A binder for this site on the divalent ion tolerance protein CutA faces a mixed surface. It has to cover leucine, methionine and valine side chains while accommodating the charged and polar groups beside them, which are costly to take out of water without a partner.

The target sequence is: MYADDMSDIVTVSIACANETEAQSLTGLLVTARLAACVQSHEIRSTYRWKGGIDTANEIMLTAKTLLEKLPMLEKLVKQHHSYDVPEILAVRVAWASADYAAWLRESLEV

The starting minibinder, 73 residues long, is: NNGWTPAELRRELRATERRWRGFIHRYEGLRRQLKAATDGDRRARLIRQIDEVFDKVIAHLAKMVRLLQLLAQ

Predicted structure:
């Protein structure tokens, strides 16, 4: 089952520069029915950049959505994100409870 | 707020959402056509059409967000 028939439910990680951007993107994603739920938390990021190592305080968004929503989700995020190359990563969910999956799909119906 | 009543706002929100849904369905249809297309000229036309429809989706989304904000006041 997990190897051959993974669900189409995904979690999407989106790093935001600050709370204002995080709140704006959250509102857009939920209103557009591109995410059923968006959760956020503060993160401290460390990364290699132009010959050095930089750190930043950011807000991580975790959106719950469907694989089919990703093309439009990406376009919307890139259009409204302050970063030139925003972090947008999706992980397919191996399993979701039936009641939660049903609620998620209903929340995303256009 | 000297404009619309809550009832008028909800009515406009429903109308805007209907138009937004129409553009979403058109966007999805064009994406399916692009996946199936192999001709370069056809693919280029579809990409332009997708971009135009996406602008409509975003415009109507922005309006829905504004209407929801007004209703929350």

Its first helix lies against target Ala32, Arg33, Met72 and Val110, and its second runs from target Lys75 and Leu76 across to Leu28 and Thr31. Every structure and outcome here comes from computation, with no laboratory measurement behind it. Each mutant is built from and compared with the working design, the best one so far.

The thing to know about Trp20→Leu + Arg31→Val is that it is predicted to weaken the interaction. Binder Trp20 rests on target Ala32, Arg33 and Val110, while binder Arg31 only grazes target Pro71. The mutant cannot be placed reliably, and neither swap can be blamed alone. Both are dropped.

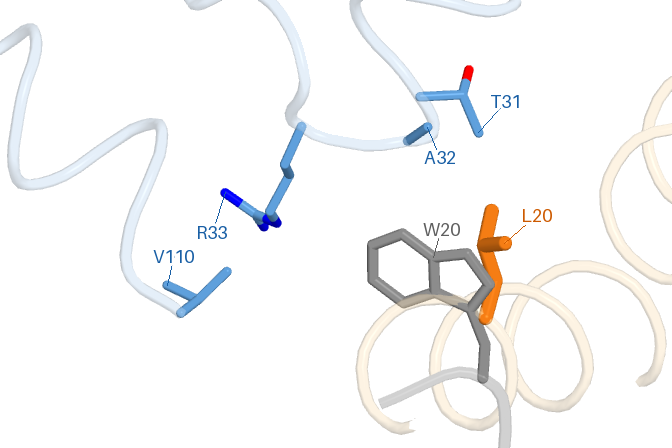
Trp20→Leu beside target Thr31, Ala32, Arg33 and Val110, with the old side chain gray, the new one orange and target residues blue. Only one of the repeated predictions is pictured each time, with dashes for its possible hydrogen bonds; some don't hold up in repeat predictions, and the text doesn't count them.

The Ile58→Gly mutant's affinity is estimated to be close to that of the working design. Contact with target Leu76 and His80 disappears, but binder Phe54 now reaches target Met72, which may compensate. Ile58 stays.

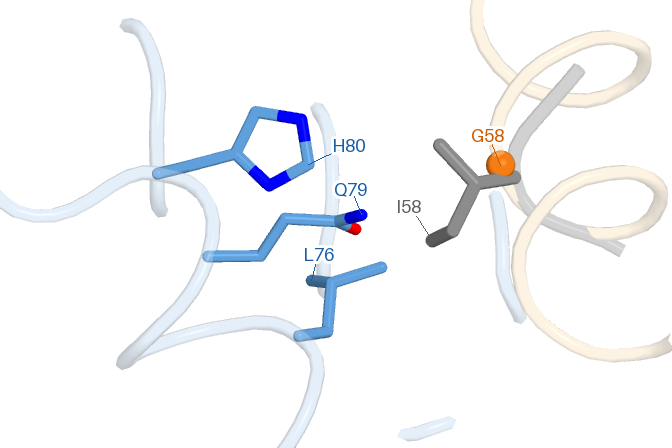
Ile58→Gly near target Leu76, Gln79 and His80.

Once Phe54→Met is in place, binding is expected to increase. The ring lay on target Lys75 and Leu76, whereas methionine lies along Pro71, Met72 and Lys75. Some contacts elsewhere lapse, but binder Asp55 gains a salt bridge to target Lys75 and a hydrogen bond to target Gln79. A flexible chain may let the helix settle where a rigid ring cannot. This becomes the working design.

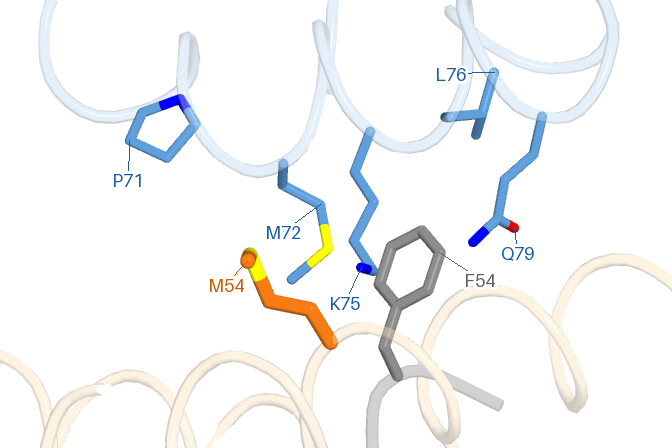
Phe54→Met among target Pro71, Met72, Lys75 and Leu76.

If Tyr27→Ile is made, the binder is predicted to bind far worse. The tyrosine leans on target Met72, and without it no dependable bound arrangement emerges. Aromatic rings pair well with methionine sulfur, an interaction that the shorter isoleucine probably cannot replace. Tyr27 stays.

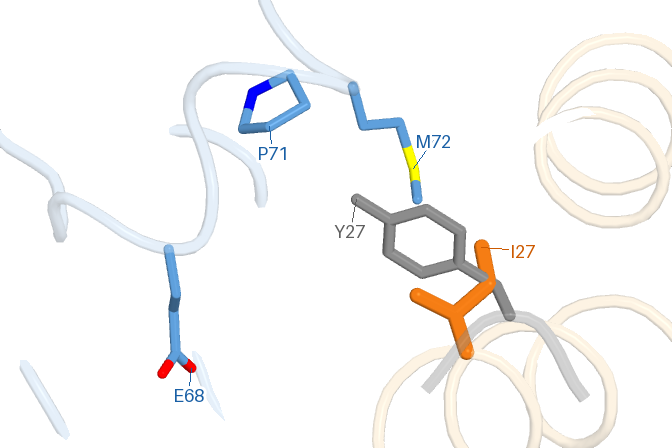
Tyr27→Ile near target Glu68, Pro71 and Met72.

If Val65→Glu is tested, it is expected to come out far behind the working design. Valine only brushes target Leu28 and Thr31, yet the swap leaves the binder's placement uncertain. The likely cost is a charge pushed toward an uncharged patch, and the valine is retained.

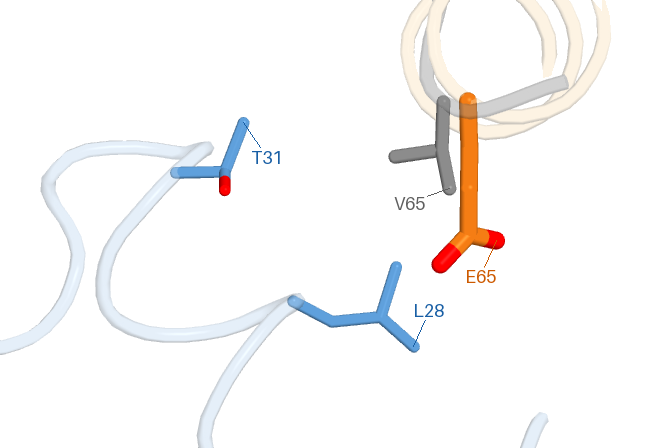
Val65→Glu beside target Leu28 and Thr31.

The thing to know about Leu61→Thr is that it greatly strengthens the modelled interaction. Both side chains sit on target Leu28, Thr31 and Ala32, but the smaller threonine seems to let its neighbors approach: binder Met64 now meets target Thr31, binder Val65 meets target Leu28, and binder Trp20 regains target Arg33. The swap is carried forward.

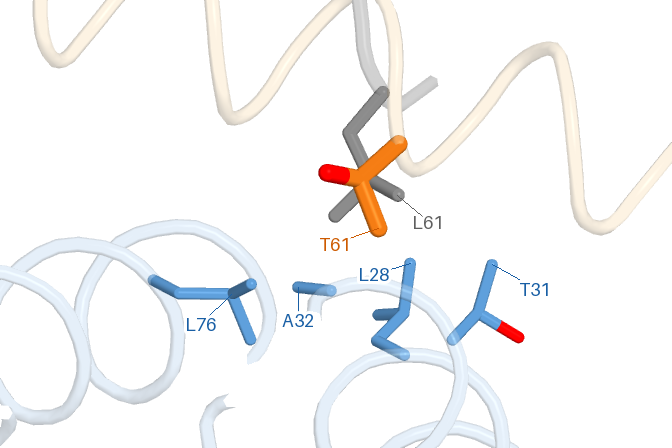
Leu61→Thr against target Leu28, Thr31 and Ala32.

The Asp55→Gln mutant's affinity is estimated to be lower than the working design's. Glutamine keeps the hydrogen bond to target Gln79 and still touches target Lys75, but a neutral amide cannot form the salt bridge. The charge appears to matter, and Asp55 remains.

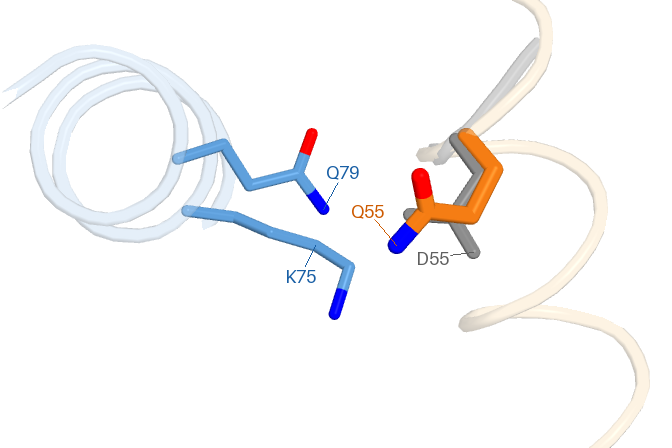
Asp55→Gln facing target Lys75 and Gln79.

Once Asp55→Ala + Ile58→Val is introduced, binding is expected to fall sharply. Alanine gives up the polar links to target Lys75 and Gln79. Binder Ile58 spanned target Met72, Lys75, Leu76 and Gln79, while valine settles on Leu76 and His80. Both losses may contribute, and neither swap is kept.

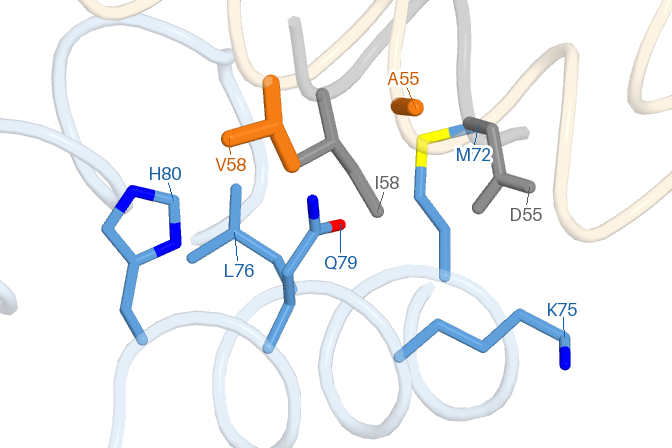
Asp55→Ala + Ile58→Val near target Met72, Lys75, Leu76, Gln79 and His80.

If Met54→Phe is made, predicted binding is far worse. The returning ring trades target Pro71 for Leu76, and binder Asp55 loses its bonds to target Lys75 and Gln79. This mirrors the earlier swap, suggesting that position 54 governs whether its neighbor can reach those partners. Met54 stays.

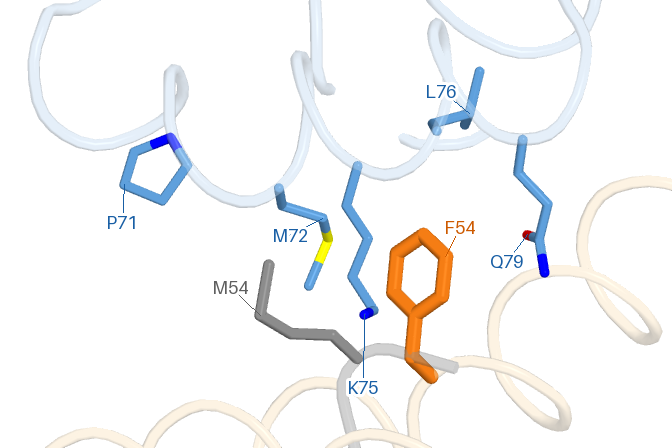
Met54→Phe among target Pro71, Met72, Lys75 and Leu76.

If Leu68→Tyr is tested, it is expected to finish level with the working design. The ring turns a glancing touch on target Thr31 into a fuller contact, apparently too peripheral to help. Leu68 is retained.

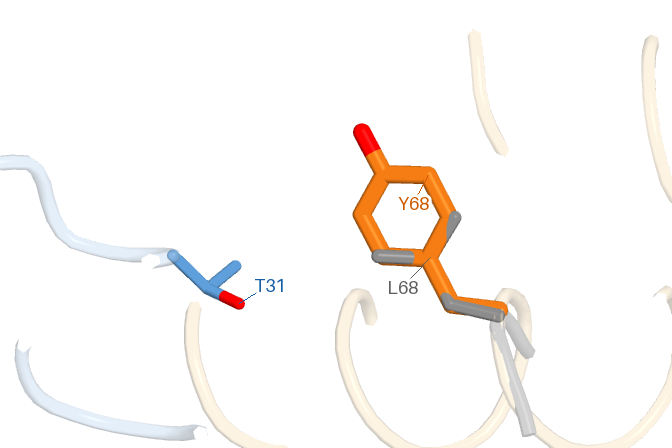
Leu68→Tyr beside target Thr31.

The thing to know about Arg21→Glu is that it leaves the computed interaction about the same. Arginine lies against target Val110, which glutamate hardly reaches. Neither that contact nor the sign of the charge seems decisive, and Arg21 remains.

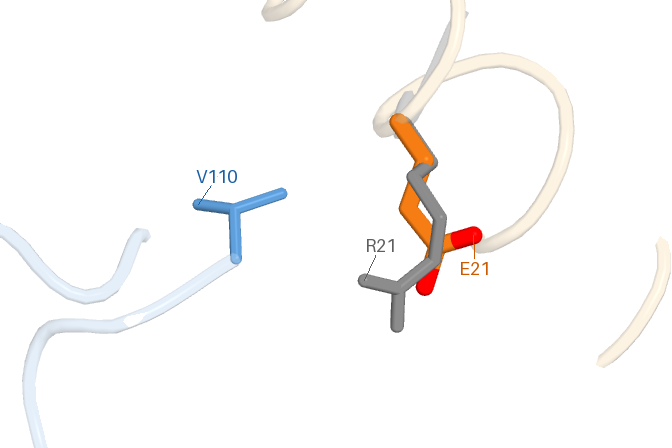
Arg21→Glu beside target Val110.

The Ile24→Val + Glu28→Gln mutant's affinity is estimated to be higher than the working design's. Valine keeps isoleucine's contact with target Val110, and binder position 28 has no lasting partner before or after. Elsewhere, binder His25 gains a hydrogen bond to the backbone of target Val110, and binder Arg31 settles on target Pro71. These adjustments may explain the gain, though neither swap can be credited alone. Both join the working design.

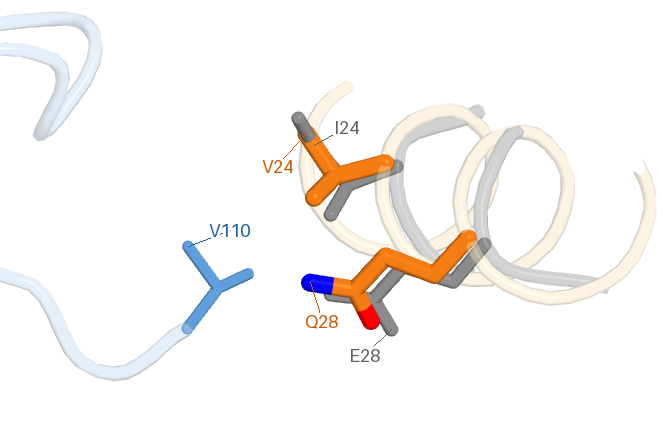
Ile24→Val + Glu28→Gln, shown with target Val110.

Once Trp4→Met + Met64→Ile is considered, binding is expected to stay level. Binder position 4 lies in a loop and holds no stable contact either way, while isoleucine covers target Thr31 as methionine did. The working design is unchanged.

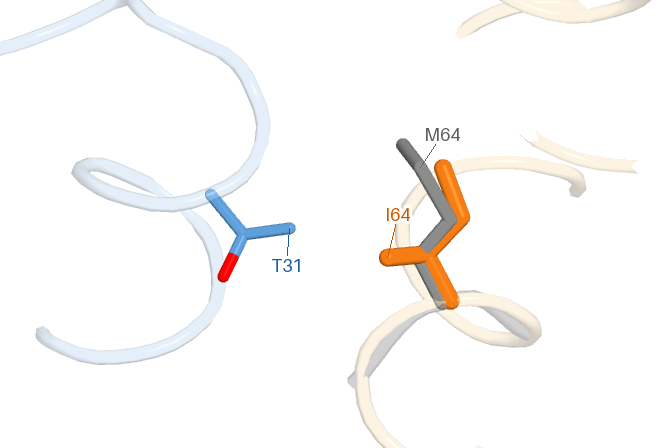
Met64→Ile beside target Thr31.

If Thr61→Asn is made, the binder is predicted to bind far worse. Threonine nestles against target Leu28, Thr31 and Ala32, whereas the mutant has no trustworthy placement. Since leucine also trails threonine, this patch seems to need a compact side chain with some nonpolar surface, which an amide supplies poorly. Thr61 stays.

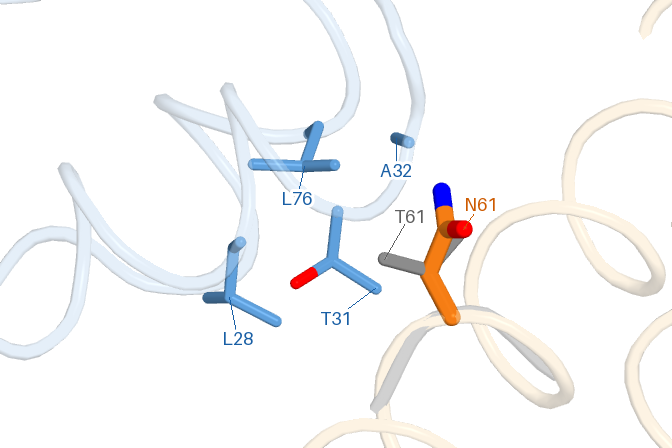
Thr61→Asn laid onto the working design's pose, near target Leu28, Thr31 and Ala32.

If Val24→Tyr is tested, predictions put it level with the working design. Tyrosine keeps target Val110, reaches Met72 and hydrogen-bonds to Lys69. However, binder Arg21 now sits near target Arg33, and repulsion between them may cancel the benefit. Val24 remains.

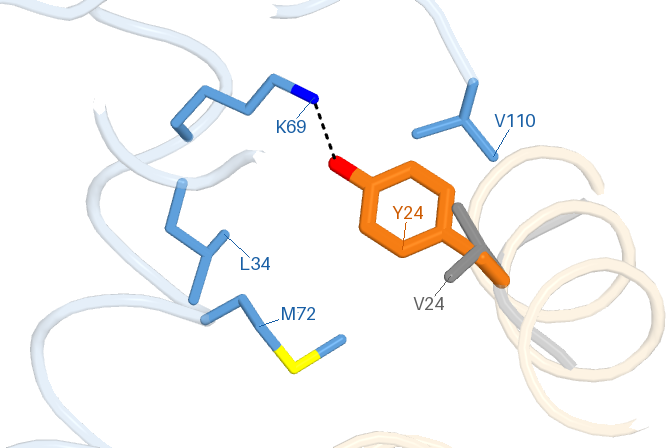
Val24→Tyr among target Leu34, Lys69, Met72 and Val110.

The thing to know about Arg10→Lys + Ala15→Lys is that it has little predicted effect on binding. Neither position engages the target before or after, and although binder Arg31 slips off target Pro71, no cost is apparent. The swaps are not adopted.

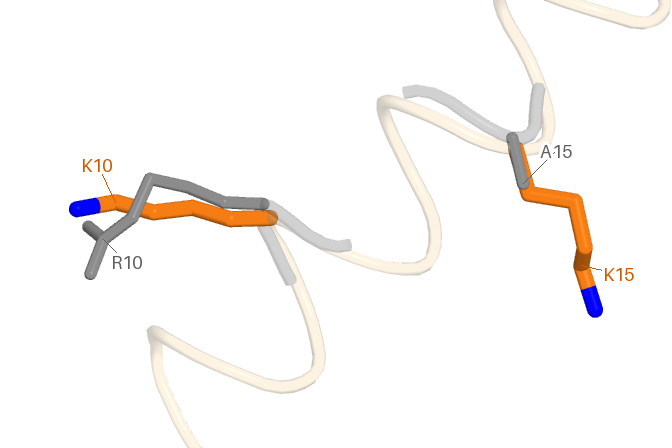
Arg10→Lys + Ala15→Lys, with no target residue close enough to draw.

The Trp20→Met mutant's affinity is estimated to be lower than the working design's. The broad indole ring spans target Ala32, Arg33 and Val110, while methionine merely skims target Thr31. Binder Arg21 and His25 also lose their hold on target Val110, suggesting that the ring steadies this whole region. Trp20 is kept.

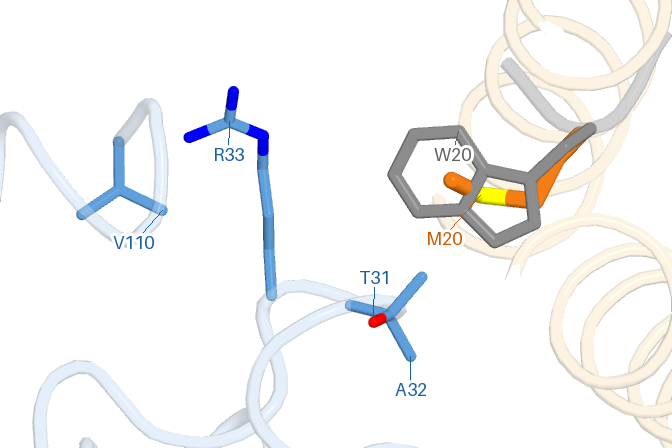
Trp20→Met near target Thr31, Ala32, Arg33 and Val110.

Once Trp20→Ile is introduced, binding is expected to drop steeply. Isoleucine keeps none of the ring's contacts, probably for lack of reach, and binder Arg21, Val24 and His25 lose their links to target Val110. Binder Arg21 gains a salt bridge to target Glu109 but also nears the like-charged target Arg33. The swap is discarded.

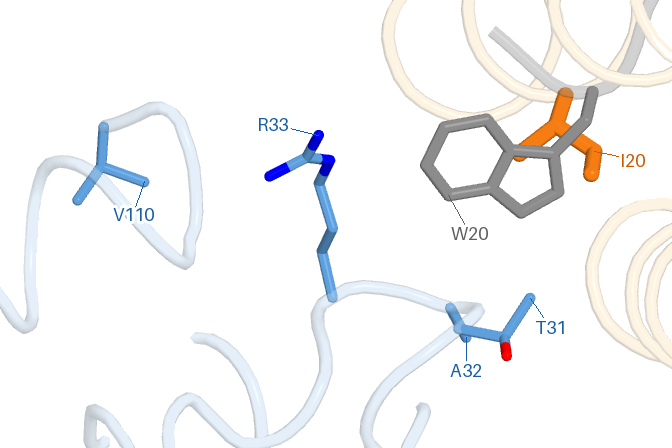
Trp20→Ile near target Thr31, Ala32, Arg33 and Val110.

The best design overall carries Ile24→Val + Glu28→Gln + Phe54→Met + Leu61→Thr. Its interface is modelled with confidence, and it is predicted to bind far better than the start.

Its sequence is: NNGWTPAELRRELRATERRWRGFVHRYQGLRRQLKAATDGDRRARLIRQIDEVMDKVIAHTAKMVRLLQLLAQ

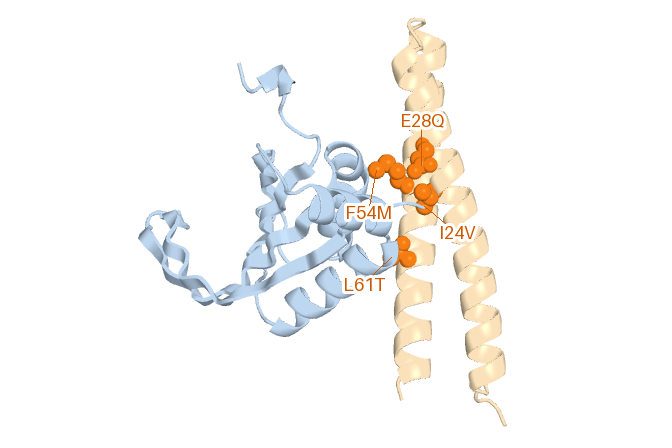
The whole final complex, with the target pale blue, the binder pale orange and side chains that differ from the start as orange spheres.

On the binder's first helix, the predictions favor aromatic rings: Trp20 across target Ala32, Arg33 and Val110, and Tyr27 on target Met72. Nearby, binder His25 bonds to the backbone of target Val110, and position 24 accepts valine or tyrosine. On the second helix, they favor flexible Met54 along target Pro71, Met72 and Lys75, negatively charged Asp55 facing target Lys75 and Gln79, and compact Thr61 against target Leu28, Thr31 and Ala32. Binder positions 21, 64 and 68 appear more forgiving. The predictions argue against aliphatic replacements for the rings at 20 and 27, phenylalanine at 54, loss of the charge at 55, leucine or asparagine at 61, and glutamate at 65.